# A nanobody against a PqqD family protein

A lone tyrosine, the only aromatic residue at the site, sits on a strand of our target, a PqqD family protein from Bacteriovoracales. Beside it lie a short loop and a helical surface. Our binder is a nanobody. All structures and binding effects here are computed from models of the complex, and none is measured.

Target: MANEGSHLGGNMLTKVGKLKTAEENGPIILENAEGKNYEVNSVIAFVWGKLDGATTDDKISEELSTIAQIENKEAQNVVTEAIKALQDVELVEAQA

Starting nanobody: QVQLQESGGGLVQAGGSLRLTCALSERTSSILLMGWFRQPPGKEREFVASLGLLIEIKHYTDSVKGRFTISRDNAENTLYLQMNSLKTEDTAVYYCAASKGPPSDSEEDYDYWGQGTQVTVSS

Modelled complex:
């Protein structure tokens, strides 16, 4: 879980790495800066794509809630856990 | 105590398919990662695939990408490895493993291990 509310360590987060696969029905593959490939679902890819160093977790959660038609509180939980998981596999970094 | 038990190994012709199953004796919230490793004859044990349990993130070694699929059932007591388009180089003892930590392809980061199941791919 995040350390102090809406952002880890007080810094805005931005995605790193690149999308390797964009086939309509294929798996979504993200490659981190170390060249490791991770298959993710569409929700995780959505969260990753929104991390541009300026968009807040709350805003991402509101958008996810709308798109996935789920409660905002549930969307907040999903976004928080997704960001942590993406950080653990080095697909997200804090801005310098 | 967490115990892992693999099954589904056997002899299969090249090009064939096999599904490995790993039964978890007890689900605890502290297990965050499960994976498969394999030990080919005369070689060191090597990473095959991993699956994050809280947020589903999958990672595969390059040699199995597109042929193997790691998954679990909704009850979350069972991990699977679906192996398609099998090659003779896939011959190995396959191990199921689990971790309390974040995703990793290093066997040192896995806390719990099964006994292994033999997969033999004949030409």
């Amino acid at each position: 879980m995040a350390n102090e509310g809406s952002h880890l360590g007080g810094n805005m987060l931005t995605k790193v790495g690149k999308l390797k696969t964009a086939e309509e029905n294929g798996p979504i593959i993200l490659e981190n800066a170390e060249g490791k490939n991770y298959e993710v679902n569409s929700v995780i890819a959505f969260v990753w794509g929104k991390l541009d160093g300026a968009t807040t977790d709350d805003k991402i959660s509101e958008e996810l809630s709308t798109i996935a038609q789920i409660e905002n509180k549930e969307a907040q939980n999903v976004v928080t856990e997704a960001i942590k998981a993406l950080q653990d596999v080095e697909l997200v970094e804090a801005q310098a | 105590q967490v115990q892992l038990q693999e099954s589904g190994g056997g002899l299969v012709q090249a090009g064939g398919s096999l599904r490995l199953t790993c039964a978890l004796s007890e689900r605890t919230s502290s297990i965050l990662l499960m994976g498969w490793f394999r030990q080919p004859p005369g070689k060191e044990r090597e990473f095959v695939a991993s699956l994050g349990l809280l947020i589903e993130i999958k990672h595969y070694t390059d040699s199995v990408k597109g042929r193997f699929t790691i998954s679990r059932d909704n009850a979350e007591n069972t991990l699977y490895l679906q192996m398609n388009s099998l090659k003779t180089e896939d011959t190995a003892v396959y191990y199921c493993a689990a971790s309390k930590g974040p995703p990793s392809d290093s066997e040192e980061d896995y806390d719990y291990w099964g006994q292994g199941t033999q997969v033999t791919v004949s030409s």

Numbering runs sequentially along each chain, not by an antibody scheme. Mutations are always in the binder, and each mutant is compared with the parent, the best design so far.

## 1. I55T + I57L

Q: After I55T + I57L, does predicted binding go down, go up or stay level?

A: It goes down. In the parent's CDR2, I55 rests against target I44, E81, A82 and A85, and I57 against target Y38, V40 and A85. The mutant cannot be placed reliably. Threonine is smaller and more polar, and leucine branches differently, so either could spoil the fit.

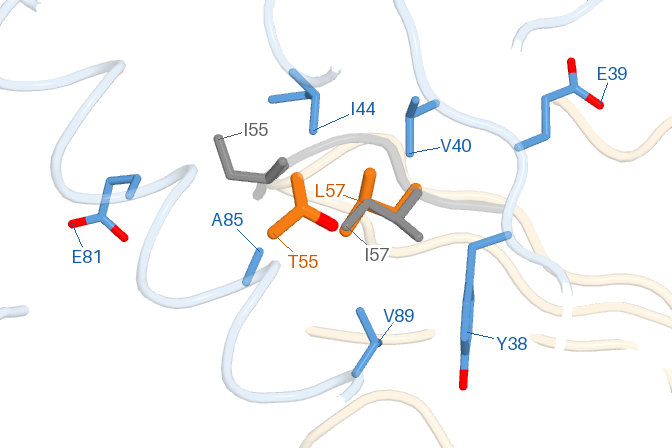
I55T + I57L overlaid on the parent's pose near target Y38, V40, I44 and A85, with old side chains gray, new ones orange and target residues blue. These views use one predicted model apiece and draw its polar contacts as dashes; the text counts only contacts that most of the models share.

## 2. P102D

Q: How does P102D change binding?

A: It erodes predicted binding. P102, in CDR3, touches target D88, while the aspartate mutant has no dependable pose. Repulsion between the carboxylates is a plausible cause.

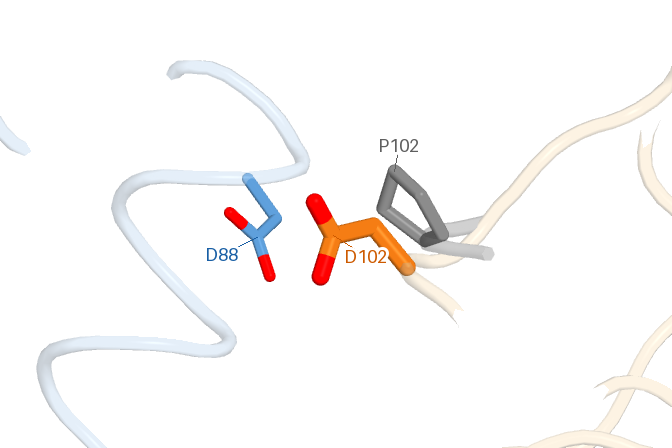
P102D beside target D88.

## 3. K58M

Q: Is binding better after K58M, or not?

A: Not better; it is predicted to be worse. CDR2's K58 lies along target E39, their backbones hydrogen-bonded, and with methionine the docking becomes uncertain. Methionine could make the same backbone bond, so the missing positive charge probably matters.

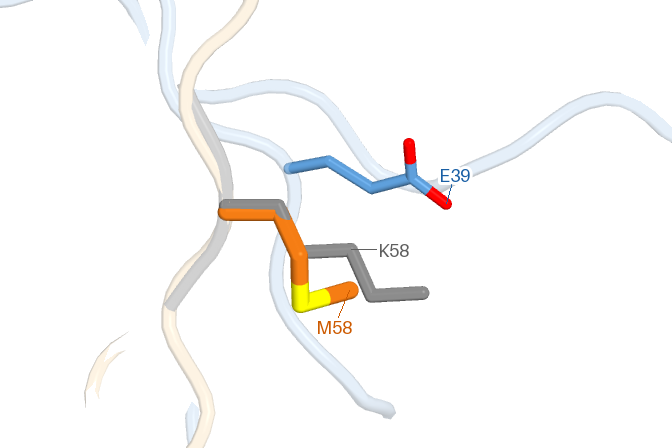
K58M beside target E39.

## 4. I55W + I57L

Q: What do we expect of I55W + I57L for target engagement?

A: Probably weaker engagement. The isoleucines' contacts with the target's helices, Y38 and V40 give way to an unsettled pose. Tryptophan may be too bulky, but both losing pairs so far include I57L, so we cannot assign blame.

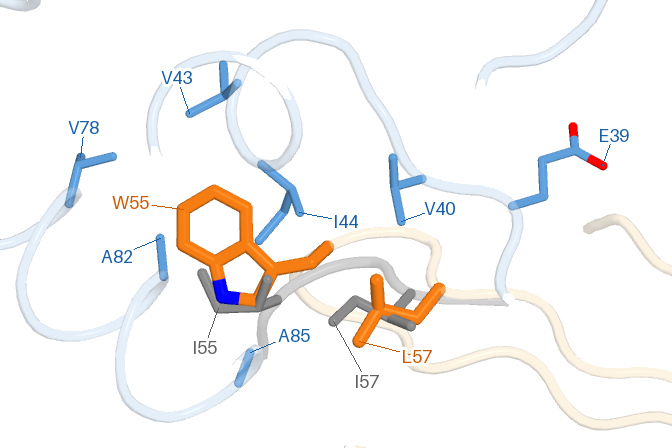
I55W + I57L among target V40, V43, I44, V78, A82 and A85.

## 5. I55F

Q: Does I55F leave binding unchanged?

A: No, predicted binding goes up. F55 keeps the isoleucine's contacts with target I44, E81, A82 and A85 and adds a backbone hydrogen bond to target N41, although binder I57 loses touch with A85. The flat ring likely fills this largely nonpolar patch better. I55F joins the parent.

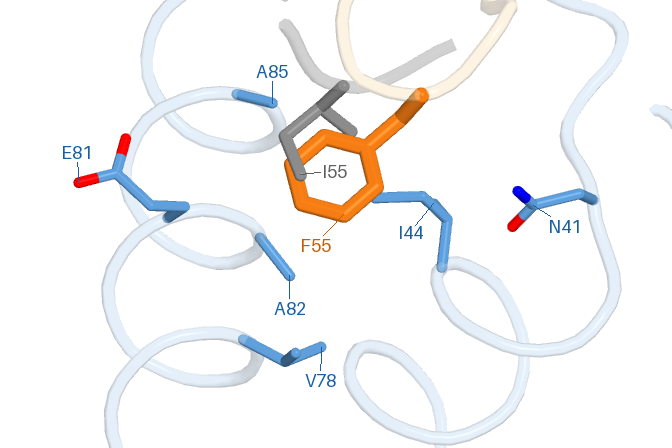
I55F among target N41, I44, V78, E81, A82 and A85.

## 6. E56G

Q: What is the binding verdict on E56G?

A: Unfavorable: much weaker predicted binding, with no trustworthy pose. E56 only grazes target E39, so contacts hardly explain this. Glycine may loosen CDR2 between F55 and I57.

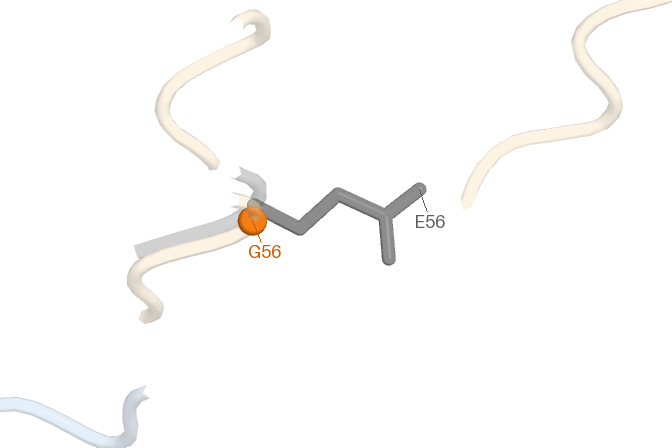
E56G overlaid on the parent's pose, with no target residue close enough to draw.

## 7. F55R

Q: After F55R, does predicted binding fall, rise or hold?

A: It falls sharply. F55 covers the helical patch and bonds to target N41, whereas the arginine mutant finds no convincing placement. Burying a charge against target I44, A82 and A85 is probably costly, even with E81 nearby.

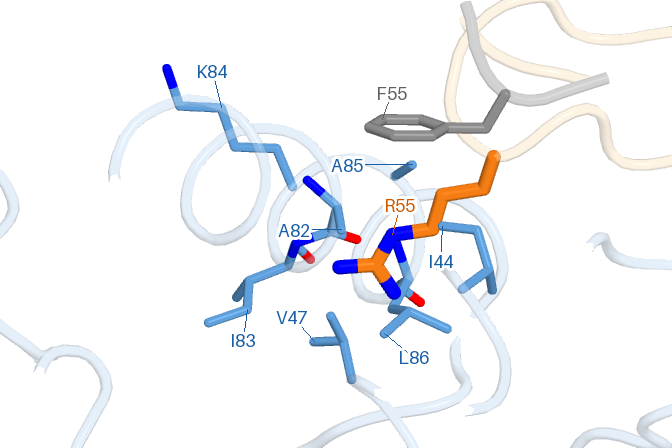
F55R overlaid on the parent's pose near target I44, A82, K84 and A85.

## 8. I57R + H59N

Q: Briefly, what does I57R + H59N do to binding?

A: It erodes predicted binding severely. In the parent, I57 meets target Y38 and V40, while H59 leans on target K36 and Y38 and hydrogen-bonds to the N37 backbone. The mutant's position is unresolved. A charge on nonpolar surface or a smaller side chain over the strand could each be responsible.

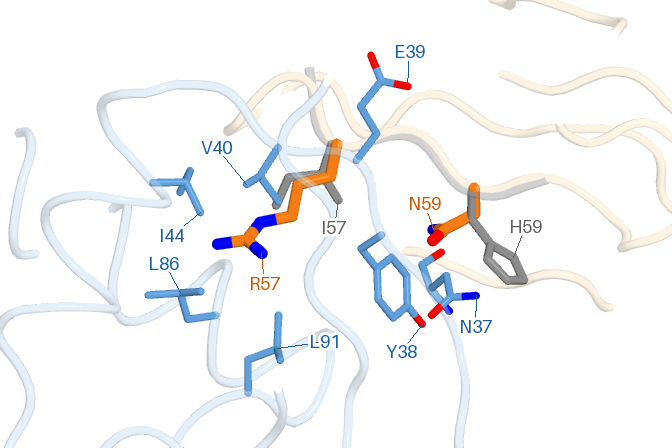
I57R + H59N overlaid on the parent's pose near target N37, Y38, V40 and I44.

## 9. F55Q

Q: Is binding better after F55Q, or not?

A: No, it is far worse in the model. Q55 still reaches target I44, E81, A82 and A85, and trades the backbone bond to N41 for a hydrogen bond to E81. Binder I57 even regains target A85. Touching the same residues is apparently not enough: a polar amide seems a poor substitute for a hydrophobic ring.

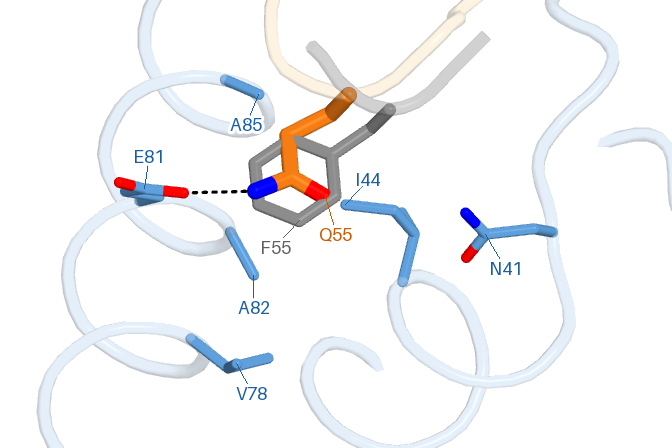
F55Q among target N41, I44, V78, E81, A82 and A85.

## 10. F55G + P103D

Q: What should F55G + P103D mean for target engagement?

A: Probably much weaker engagement, and the complex has no reliable arrangement. Glycine removes the ring from the helical patch, while aspartate puts a charge where CDR3's P103 met target V89. Both could hurt, and this mutant cannot separate them.

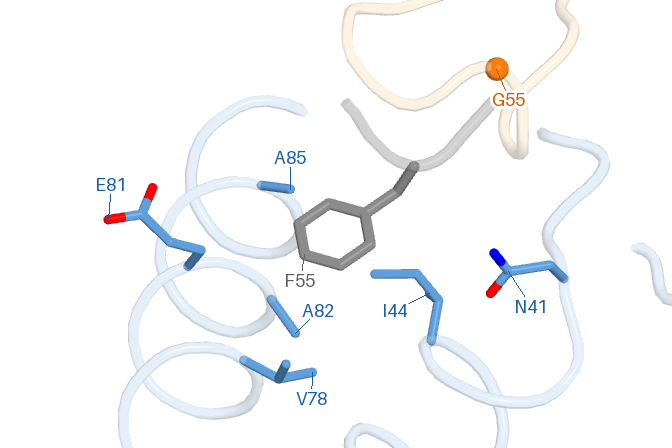
F55G overlaid on the parent's pose near target N41, I44, E81, A82 and A85.

## 11. P102Q

Q: Does P102Q leave binding unchanged?

A: Yes, predicted binding is about the same. Q102 touches target D88 as proline did, and binder P103 now touches it too. Proline thus seems dispensable here, which supports charge as the trouble with P102D. The parent keeps P102.

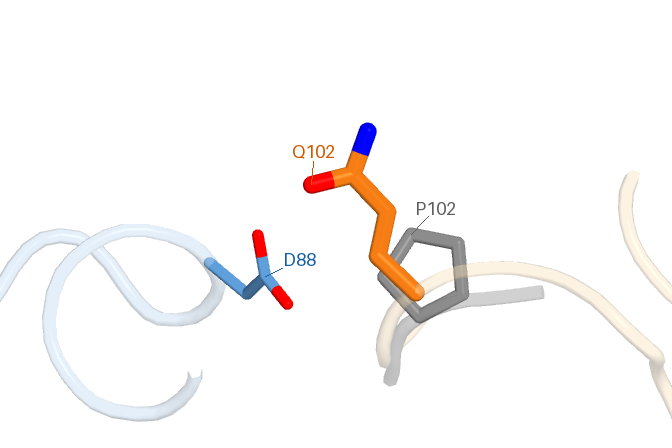
P102Q beside target D88.

## 12. H59Y + E107A

Q: What is the verdict on H59Y + E107A?

A: Favorable: stronger predicted binding. Y59 gives up histidine's hydrogen bond to the target N37 backbone but lies across K36, N37 and Y38, perhaps covering the strand better. CDR3 position 107 makes no lasting contact before or after, though losing a negative charge may help against an acidic target. Neither mutation is tested alone, and both enter the parent.

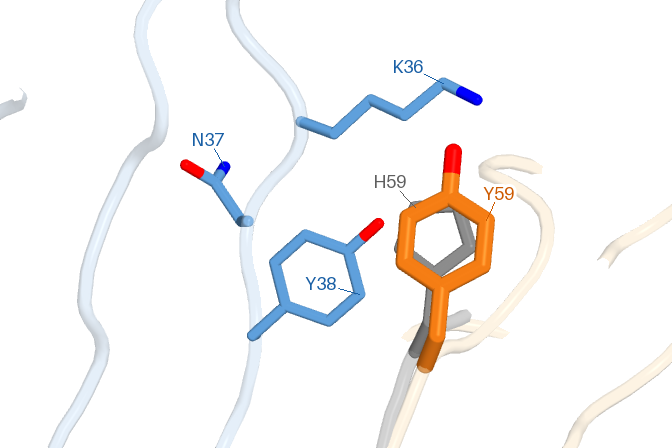
H59Y beside target K36, N37 and Y38.

## 13. G101L

Q: After G101L, does predicted binding go down, go up or stay level?

A: It goes far down, and the pose becomes doubtful. G101 has no stable target contact, so lost contacts do not explain it. CDR3 may need glycine's small size or backbone freedom to present P102 and P103.

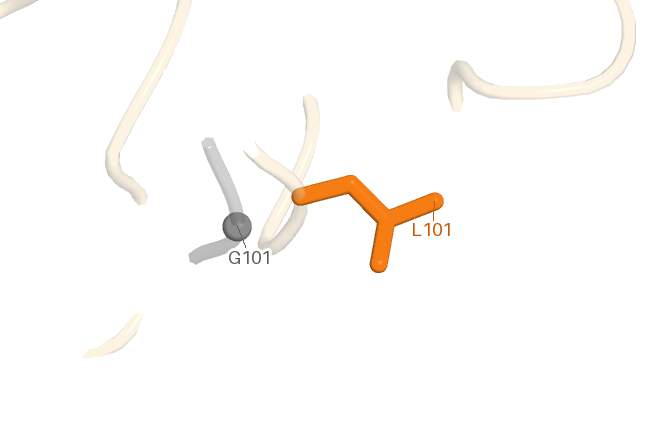
G101L, with no target residue close enough to draw.

## 14. L32K

Q: In short, how does L32K change binding?

A: It boosts predicted binding. Neither leucine nor lysine at this CDR1 position touches the target consistently, so contacts give no explanation. Long-range attraction to the acidic target or an effect on neighboring loops is possible. L32K is carried forward.

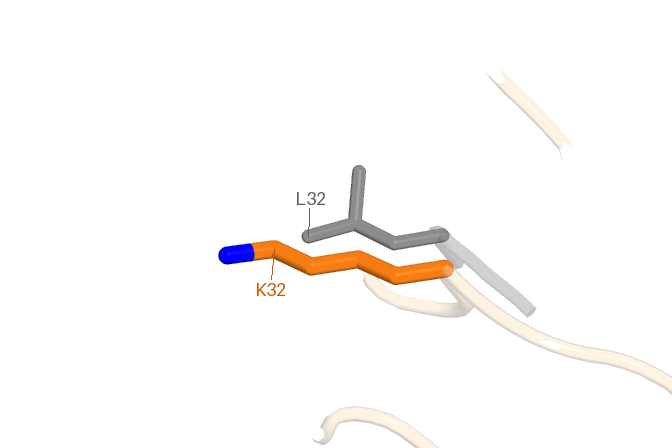
L32K, with no target residue close enough to draw.

## 15. G52K

Q: Is binding better after G52K, or not?

A: Not better; the prediction is worse. G52, in CDR2, has no regular partner, whereas K52 reaches target A85 and forms a salt bridge with D88. However, binder F55 loses its backbone bond to target N41, and binder K58 loses the salt bridge it by now makes with target E39. The added side chain seems to shift CDR2, costing more than it gains.

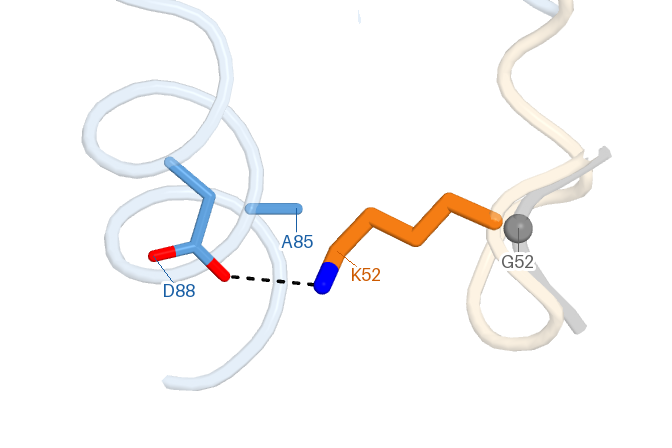
G52K beside target A85 and D88.

## 16. G52K + F55G

Q: What do we predict for target engagement with G52K + F55G?

A: Probably much weaker engagement. K52 again touches target A85 and pairs with D88. But where F55 bonded to target N41 and covered I44, V78, E81, A82 and A85, G55 only brushes N41, I44 and A85. Binder L54 gains target A85, I57 swaps target I44 for V89, K58 loses its salt bridge, and P102 leaves target D88. The drop exceeds that of G52K alone, which points to the missing ring.

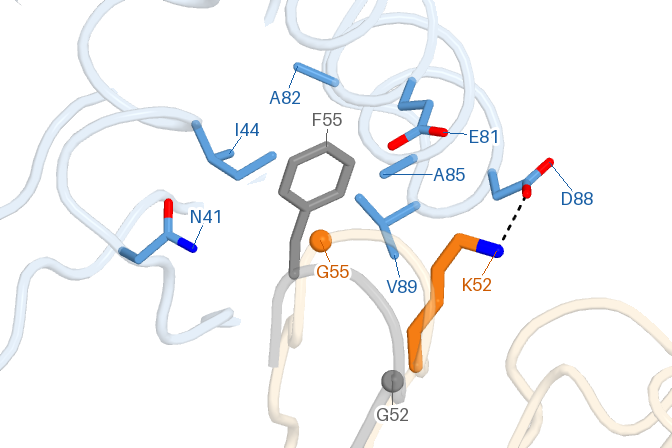
G52K + F55G among target N41, I44, A85, D88 and V89.

## What this target wants

The best design carries L32K + I55F + H59Y + E107A. Its predicted binding is far better than the starting nanobody's, and its modelled interface is confident.

Final nanobody: QVQLQESGGGLVQAGGSLRLTCALSERTSSIKLMGWFRQPPGKEREFVASLGLLFEIKYYTDSVKGRFTISRDNAENTLYLQMNSLKTEDTAVYYCAASKGPPSDSAEDYDYWGQGTQVTVSS

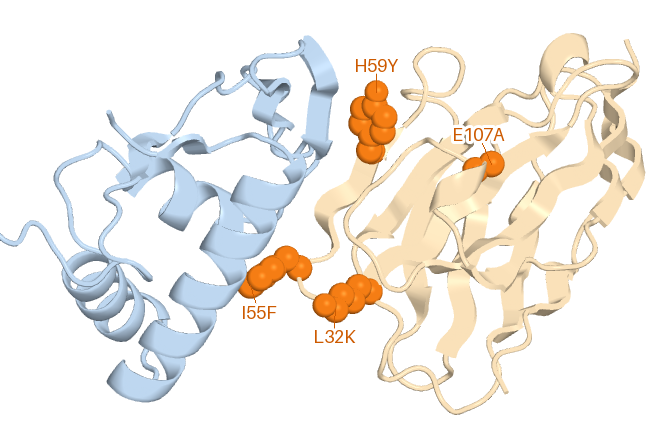
The final complex, with the target pale blue, the binder pale orange and side chains that differ from the start as orange spheres.

The predictions favor an interface carried by CDR2. Position 55 prefers phenylalanine, set against target I44, V78, E81, A82 and A85 with its backbone bonded to N41, while binder L54 flanks E81. Position 57 keeps isoleucine against target Y38, V40 and I44, although its replacements are only tested in pairs. Position 58 suits lysine, which holds target E39 by both backbone and charge. Tyrosine at 59 covers target K36, N37 and Y38, and is favored together with A107.

In CDR3, the models accept proline or neutral glutamine at 102 beside target D88, and retain P103 against V89. They also favor K32 and keeping E56 and G101, for reasons the contacts do not show.

They disfavor arginine, glutamine or glycine at 55, loss of the charge at 58, and an acid facing target D88. They also disfavor lysine at 52, whose new salt bridge comes with the loss of CDR2's existing bonds.